Scientist: A histidine stands out in this site, set on a helix near a tyrosine and a phenylalanine. It belongs to our target, a TetR-like C-terminal domain-containing protein from Bacillota.

The target sequence is: MQYIYNHKIINHFNEQNTNLDFYESLIESFEHMKQYQTFLKQACLMDGQNCLKEYIPKHCEEFDLKWHQQLYGEKLMPDALKFATIYHANASSAMTLSWILSDMKVPVEEMAKMITQMRGLGMDDLFQGSDCTTNPYKIDK

The starting design, a 72-residue minibinder, is: SIEVKRAFIEILRDKIESLEEFIEYLRSLGDSGEISDEYRRGMIEFLEGGVDMYRRKLERVEAELEEEEAAQ

Backbone model:
């Protein structure tokens, strides 16, 4: 009963607030990580010289900033959007590392859905004045 | 949307290129030879799988964009 109720809420939220291309890409990324679960957990536990811990947040920031600037258009994106971009990249990376360390207990679909939905909150307002007519994290209806 | 798909395709291409550069960096470290060699080889294997995954995603999104553009 509780599982069915939670599943309905998550599916409804997903259908209204998720960009399918970004969401599906996260699914594929998390499924790939799950294939390497033991290695990734080991890599996350190594101190100070762990390329994985430095790689994930750095590359997420770089790609997300480029992604949002491309969507924003020829004008430089506002500081608020830049800040939110960095914020979400780091938050998503931290949640991913925590997921790896907790033996990936949360299902891949739920991880991808929650991250995509969190990134989408307030993003319409942050893209005001851009060339983009669609929130990159919401399903366009 | 078409605009989001175009931007996403460019980001996928950039991600693949960045991953391939990182793999090459890890390969260039092959002489260090310590416990990090096992980590290095494991990371290369994981990242190469990731590149394959992103290339397949890129091909699918490119095909979807072509269909959407043809329908306009």

How do they meet?

Colleague: The binder's first helix lies against target F63, W67 and Y55, and its second covers that histidine, H32, along with target Y36 and F39. All the structures and binding effects here are computed, not measured.

Scientist: What happens with D14→Y/G49→S/E64→D?

Colleague: Predicted binding is stronger, and this variant becomes the parent sequence. On helix 2, G49 only grazes target H32, whereas serine's small hydroxyl side chain hydrogen-bonds to both H32 and Y36. On helix 1, the new tyrosine rests against target K66. The shorter D64 draws back from target D21, perhaps easing repulsion between the acids. The pose also shifts, and no single swap can take the credit.

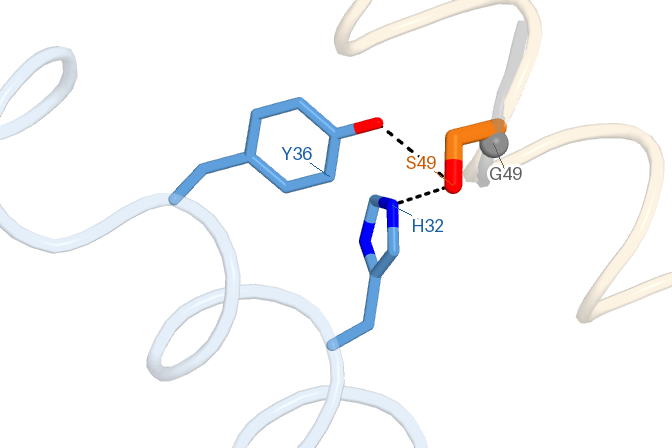
G49→S beside target H32 and Y36, with the old side chain gray, the new one orange and target residues blue. Each close-up shows one of several predicted models, with close polar atoms joined by dashes; the text follows the consensus of the predictions, so the two can differ.

Scientist: And E10→Q/G50→Y, one swap on each helix?

Colleague: Predicted affinity is far lower. Position 10 hardly reaches target Q70 either way. Y50 keeps glycine's backbone hydrogen bond to target H32 and adds packing against S29 and H32, but binder F46 loses its hold on H32, and binder E45 leaves target Y36. I infer that a ring here crowds its neighbours.

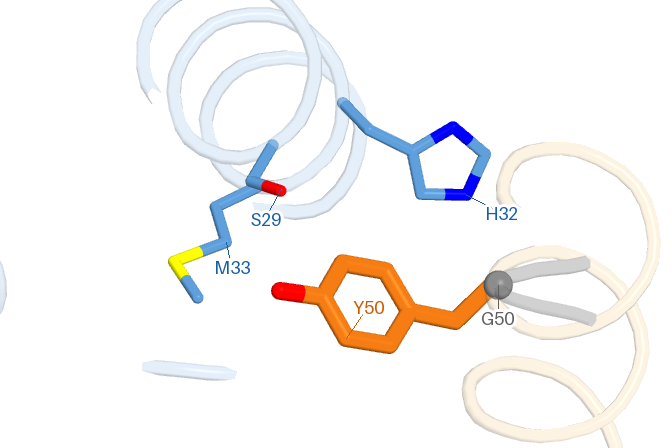
G50→Y with target S29, H32 and M33.

Scientist: How does F8→L/M43→R/F46→W fare?

Colleague: Predicted binding is much weaker, and no reliable pose emerges. In the parent sequence, F8 lies against target F22 and W67, M43 against target F39 and L52, and F46 among target H32, M33, Y36 and L40. Putting a charge into that oily surface while resizing two rings could be costly, but the swaps can't be separated.

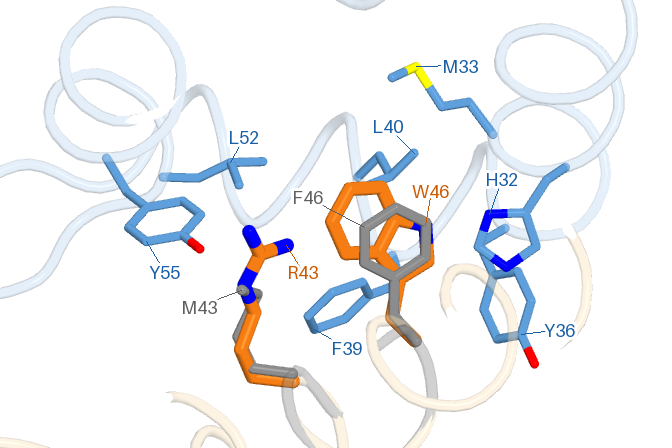
F46→W and M43→R near target H32, Y36, F39 and L52, with the variant laid onto the earlier design's pose.

Scientist: What about S1→T, at the binder's N-terminus?

Colleague: Predicted affinity is essentially unchanged, so serine stays. It hydrogen-bonds to target D140, while threonine finds no lasting partner. Those bonds at a loose chain end seem to be worth little.

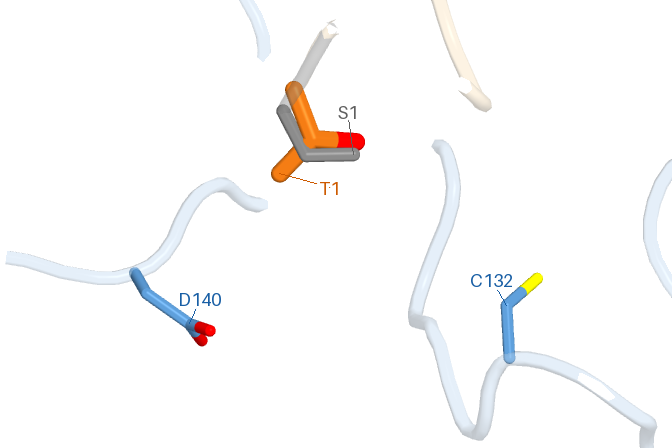
S1→T near target C132 and D140.

Scientist: What does M53→F do on helix 2?

Colleague: It makes predicted binding far weaker. Methionine lies across target E28, S29 and H32, and with phenylalanine the binder can't be placed with confidence. A flexible chain probably follows this polar stretch of helix better than a rigid ring does.

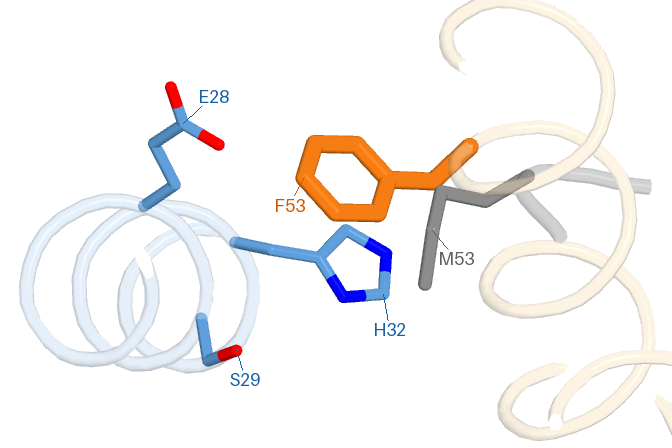
M53→F with target E28, S29 and H32.

Scientist: And E3→H/I11→V, both on helix 1?

Colleague: Predicted affinity is higher, and both swaps enter the parent sequence. E3 only brushes target C132. Histidine packs against target L71, D131 and C132 and hydrogen-bonds to the L71 backbone, without bringing another acid near D131. The smaller V11 keeps target F63, K66 and W67 but gives up Q70, which binder E10 now touches. The histidine is a tempting explanation, though it isn't tested alone.

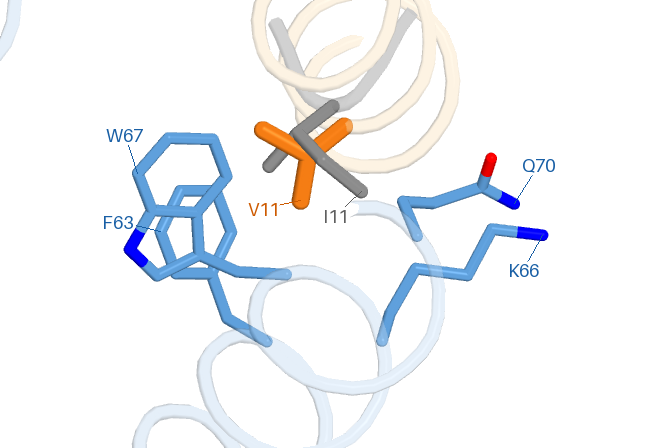
I11→V with target F63, K66, W67 and Q70.

Scientist: Where does Y14→D/Y39→W lead?

Colleague: To much weaker predicted binding. Aspartate scarcely reaches target K66, where the tyrosine rests. On helix 2, Y39 packs against target F39 and A43 and hydrogen-bonds to the L52 backbone, while the bulkier tryptophan meets only target M46. The pose moves, and binder K5 loses its salt bridge to target D21. Either swap could be responsible.

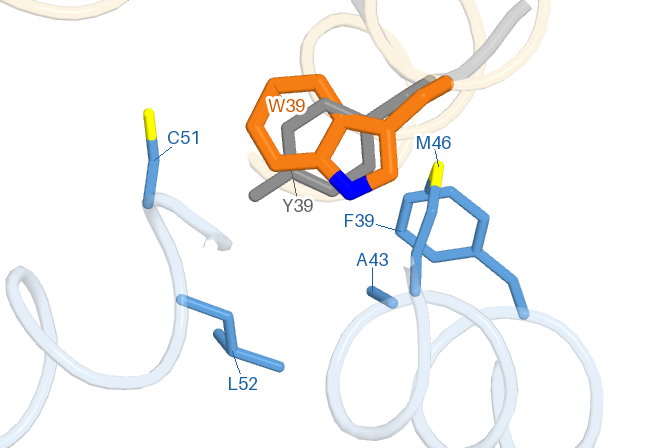
Y39→W with target F39, A43, M46 and L52.

Scientist: What is the result for K15→A/F46→W/M53→F?

Colleague: Predicted affinity is far lower. Alanine still touches target F63, as the lysine does, and F53 lies along target E28, S29 and H32. W46 keeps target Y36, F39 and L40 and reaches L52, but lets go of H32 and M33. Since M53→F is very costly alone, this says little about the other swaps.

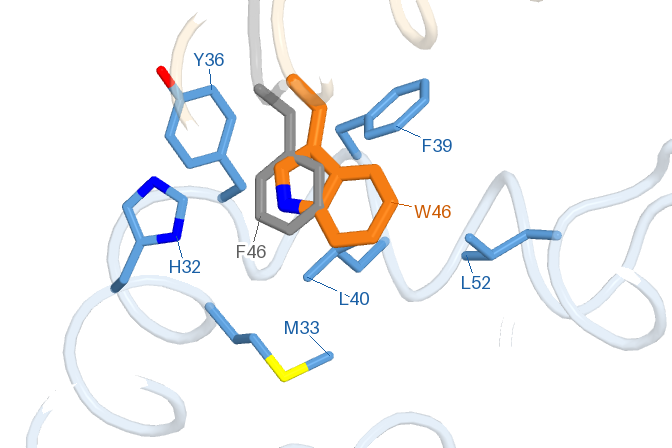
F46→W with target H32, M33, Y36, F39, L40 and L52.

Scientist: How about E10→Q/V11→W?

Colleague: Predicted binding is weaker. Glutamine loosens the packing on target Q70, and tryptophan keeps target F63 and W67 but loses K66. Despite its size it gains no new partner, so I suspect this spot between aromatic rings suits a compact side chain.

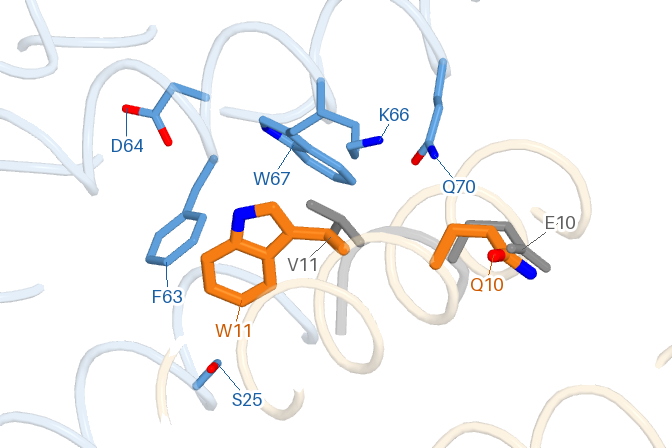
V11→W and E10→Q with target F63, K66, W67 and Q70.

Scientist: And H3→E/V4→P/F8→M, near the start of helix 1?

Colleague: That variant has lower predicted affinity. Glutamate loses the histidine's contacts with target L71, D131 and C132, and proline slips away from L71, where the valine packs. Methionine keeps target W67 but not the ring's contacts with D21, F22 and S25. Binder K5 also loses its salt bridge, so this end of the helix seems to loosen as a whole.

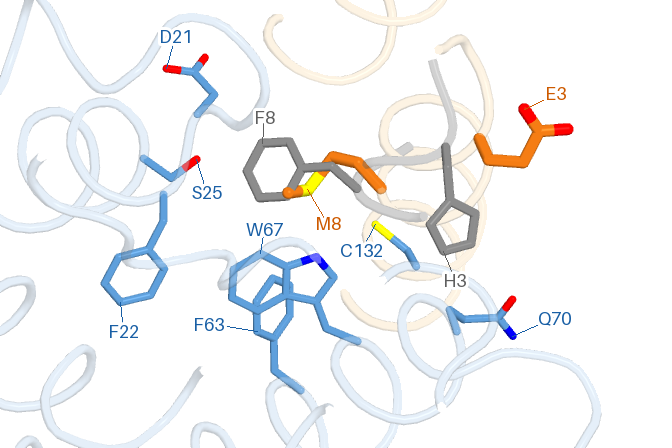
F8→M and H3→E with target D21, F22, S25, W67 and C132.

Scientist: What comes of V4→R?

Colleague: Stronger predicted binding, and arginine joins the parent sequence. Valine simply packs against target L71. Arginine extends to the target's C-terminal loop, forming a salt bridge with D140, resting on P136, and hydrogen-bonding to T134 and the backbone of N135 and K138. Its long, positive side chain suits a loop offering an acid and backbone oxygens. This swap comes alone, so the gain is its own.

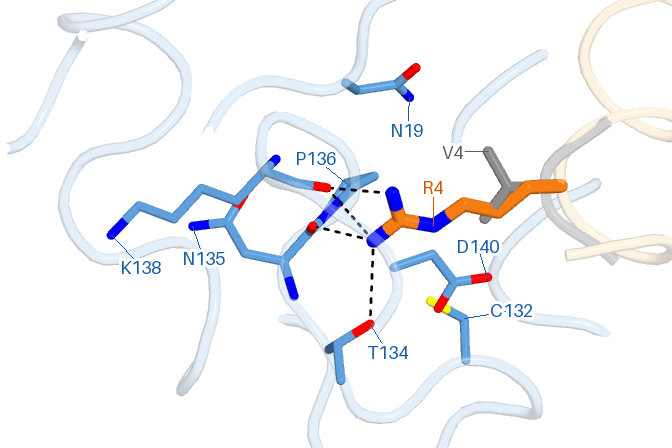
V4→R with target T134, N135, P136, K138 and D140.

Scientist: What of R13→K/L19→V/F22→E, along helix 1?

Colleague: Predicted affinity stays about level, and the parent sequence is kept. Position 13 has no lasting target contact, and position 19 only skims target Y55, before and after. Glutamate packs against Y55 as F22 does, and binder M43 and L47 now touch it too, perhaps making up for the missing ring.

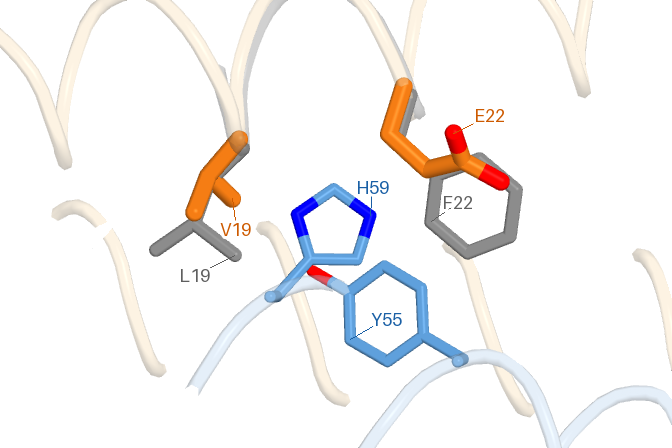
F22→E and L19→V with target Y55 and H59.

Scientist: How does Y14→S/M53→F turn out?

Colleague: Predicted binding is far weaker. Serine replaces the packing on target K66 with a hydrogen bond, but F53 loses target S29 and H32 and hardly meets E28. The pose shifts, and binder H3 comes off target L71. The phenylalanine could account for this without any harm from the serine.

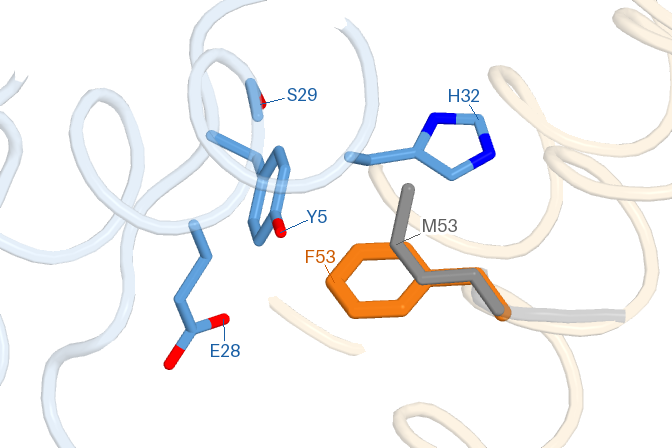
M53→F with target E28, S29 and H32.

Scientist: And Y14→K/K15→R/R60→P?

Colleague: Much lower predicted affinity results. K14 loses the contact with target K66, a like charge, and R15 only grazes target F63, where the lysine packs. Proline removes the salt bridge from R60 to target E28 and may distort helix 2, since it lacks a backbone hydrogen-bond donor. The pose changes too, and the blame can't be divided.

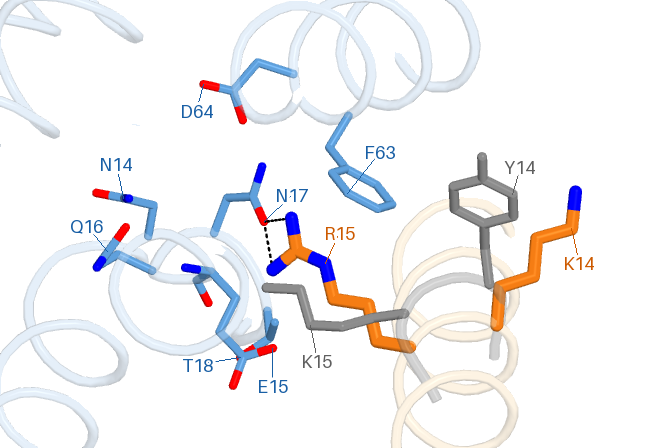
K15→R and Y14→K with target F63, D64 and the stretch from N14 to T18.

Scientist: What does F8→M/M53→F give?

Colleague: Predicted binding is weaker by a wide margin. Position 8 trades target D21 and S25 for W67, while position 53 keeps target E28 and S29 but loses H32. Binder R4 also gives up part of its hold on the target loop. With M53→F present, the cost of F8→M remains unknown.

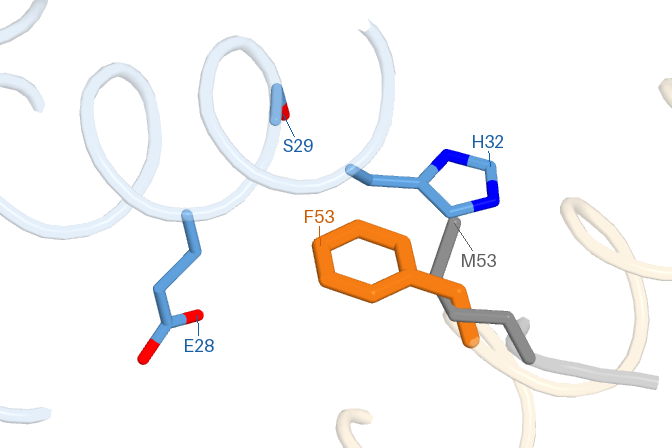
M53→F beside target E28, S29 and H32.

Scientist: How about Y14→G/L19→A/E45→R?

Colleague: There is no real change in predicted affinity, and the swaps aren't kept. Glycine gives up target K66, position 19 still only skims target Y55, and arginine sits more loosely against target Y36 than E45 does. So the tyrosine at 14 looks dispensable, and the large losses in other variants that replace it may well come from the accompanying swaps.

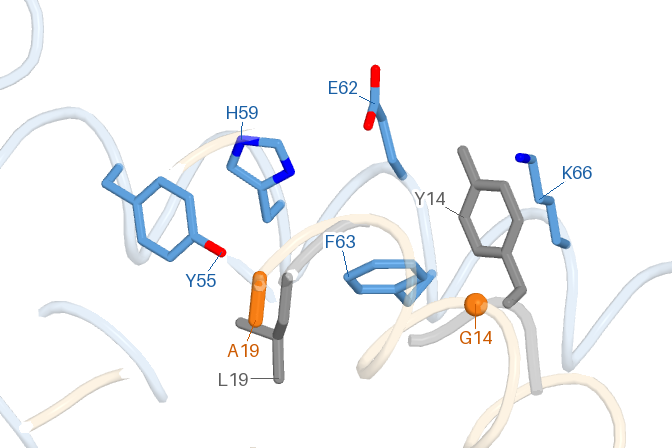
Y14→G and L19→A with target Y55, F63 and K66.

Scientist: And E45→D/G50→V, on helix 2?

Colleague: Predicted binding is much weaker. The shorter aspartate hardly reaches target Y36, and valine loses glycine's backbone hydrogen bond to target H32. Loosening position 45 seems tolerable with arginine, so I suspect the branched valine holds the helices apart. That fits the tyrosine result at 50, though neither swap is isolated.

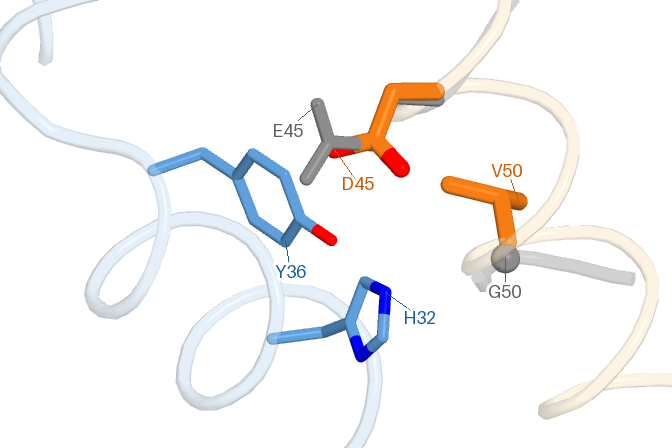
E45→D and G50→V with target H32 and Y36.

Scientist: What happens with F22→E/M53→F?

Colleague: Predicted affinity is lower. E22 still packs against target Y55, and F53 keeps methionine's partners, target E28, S29 and H32. Nearby, binder F46 loses target M33. The ring at 53 is again the likely cause, but the contacts don't explain why the loss is smaller this time.

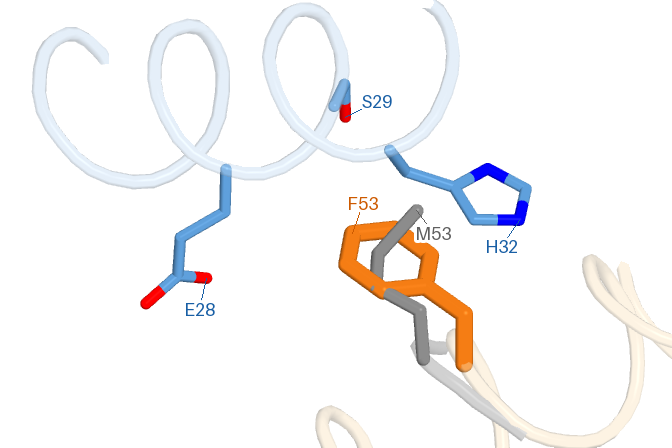
M53→F against target E28, S29 and H32.

Scientist: Which design comes out best overall?

Colleague: The one carrying E3→H/V4→R/I11→V/D14→Y/G49→S/E64→D. Its predicted binding is far stronger than the starting design's, and its interface is modelled with confidence.

Its sequence is: SIHRKRAFIEVLRYKIESLEEFIEYLRSLGDSGEISDEYRRGMIEFLESGVDMYRRKLERVEADLEEEEAAQ

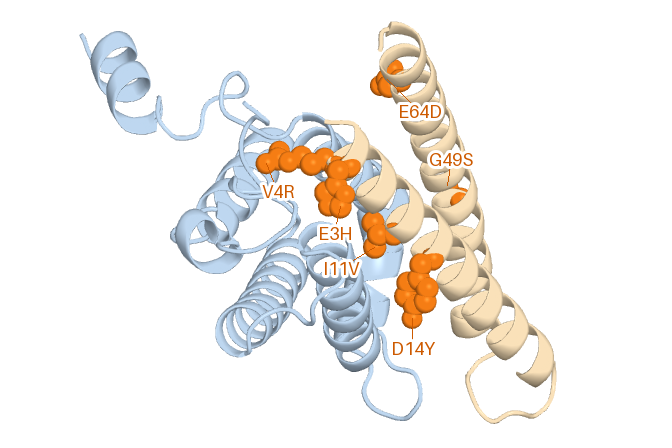
The final complex, with the target pale blue, the binder pale orange and side chains that differ from the start as orange spheres.

Scientist: So what does this target want from a binder?

Colleague: Around target H32 and Y36, the predictions favor a close-fitting helix, with a small hydrogen-bonding serine at binder position 49, glycine at 50 and flexible methionine at 53. Binder Y39, M43 and F46 cover the neighbouring hydrophobic patch around target F39.

On helix 1, they favor arginine at 4 for the target loop ending at D140, the only gain traced to a single swap. With less certainty, they favor histidine at 3 against target L71, phenylalanine at 8, and a compact hydrophobic residue at 11 against target F63 and W67. Binder K5 and R60 supply positive partners for target D21 and E28, although binder D64 still ends up near the like-charged D21. Binder positions 1, 13, 14, 19, 22 and 45 appear more forgiving.

The clearest thing to avoid is phenylalanine at 53. On the evidence of combined swaps, the predictions also disfavor bulk at 50, tryptophan at 11, 39 or 46, a charge at 43, and proline within the helices.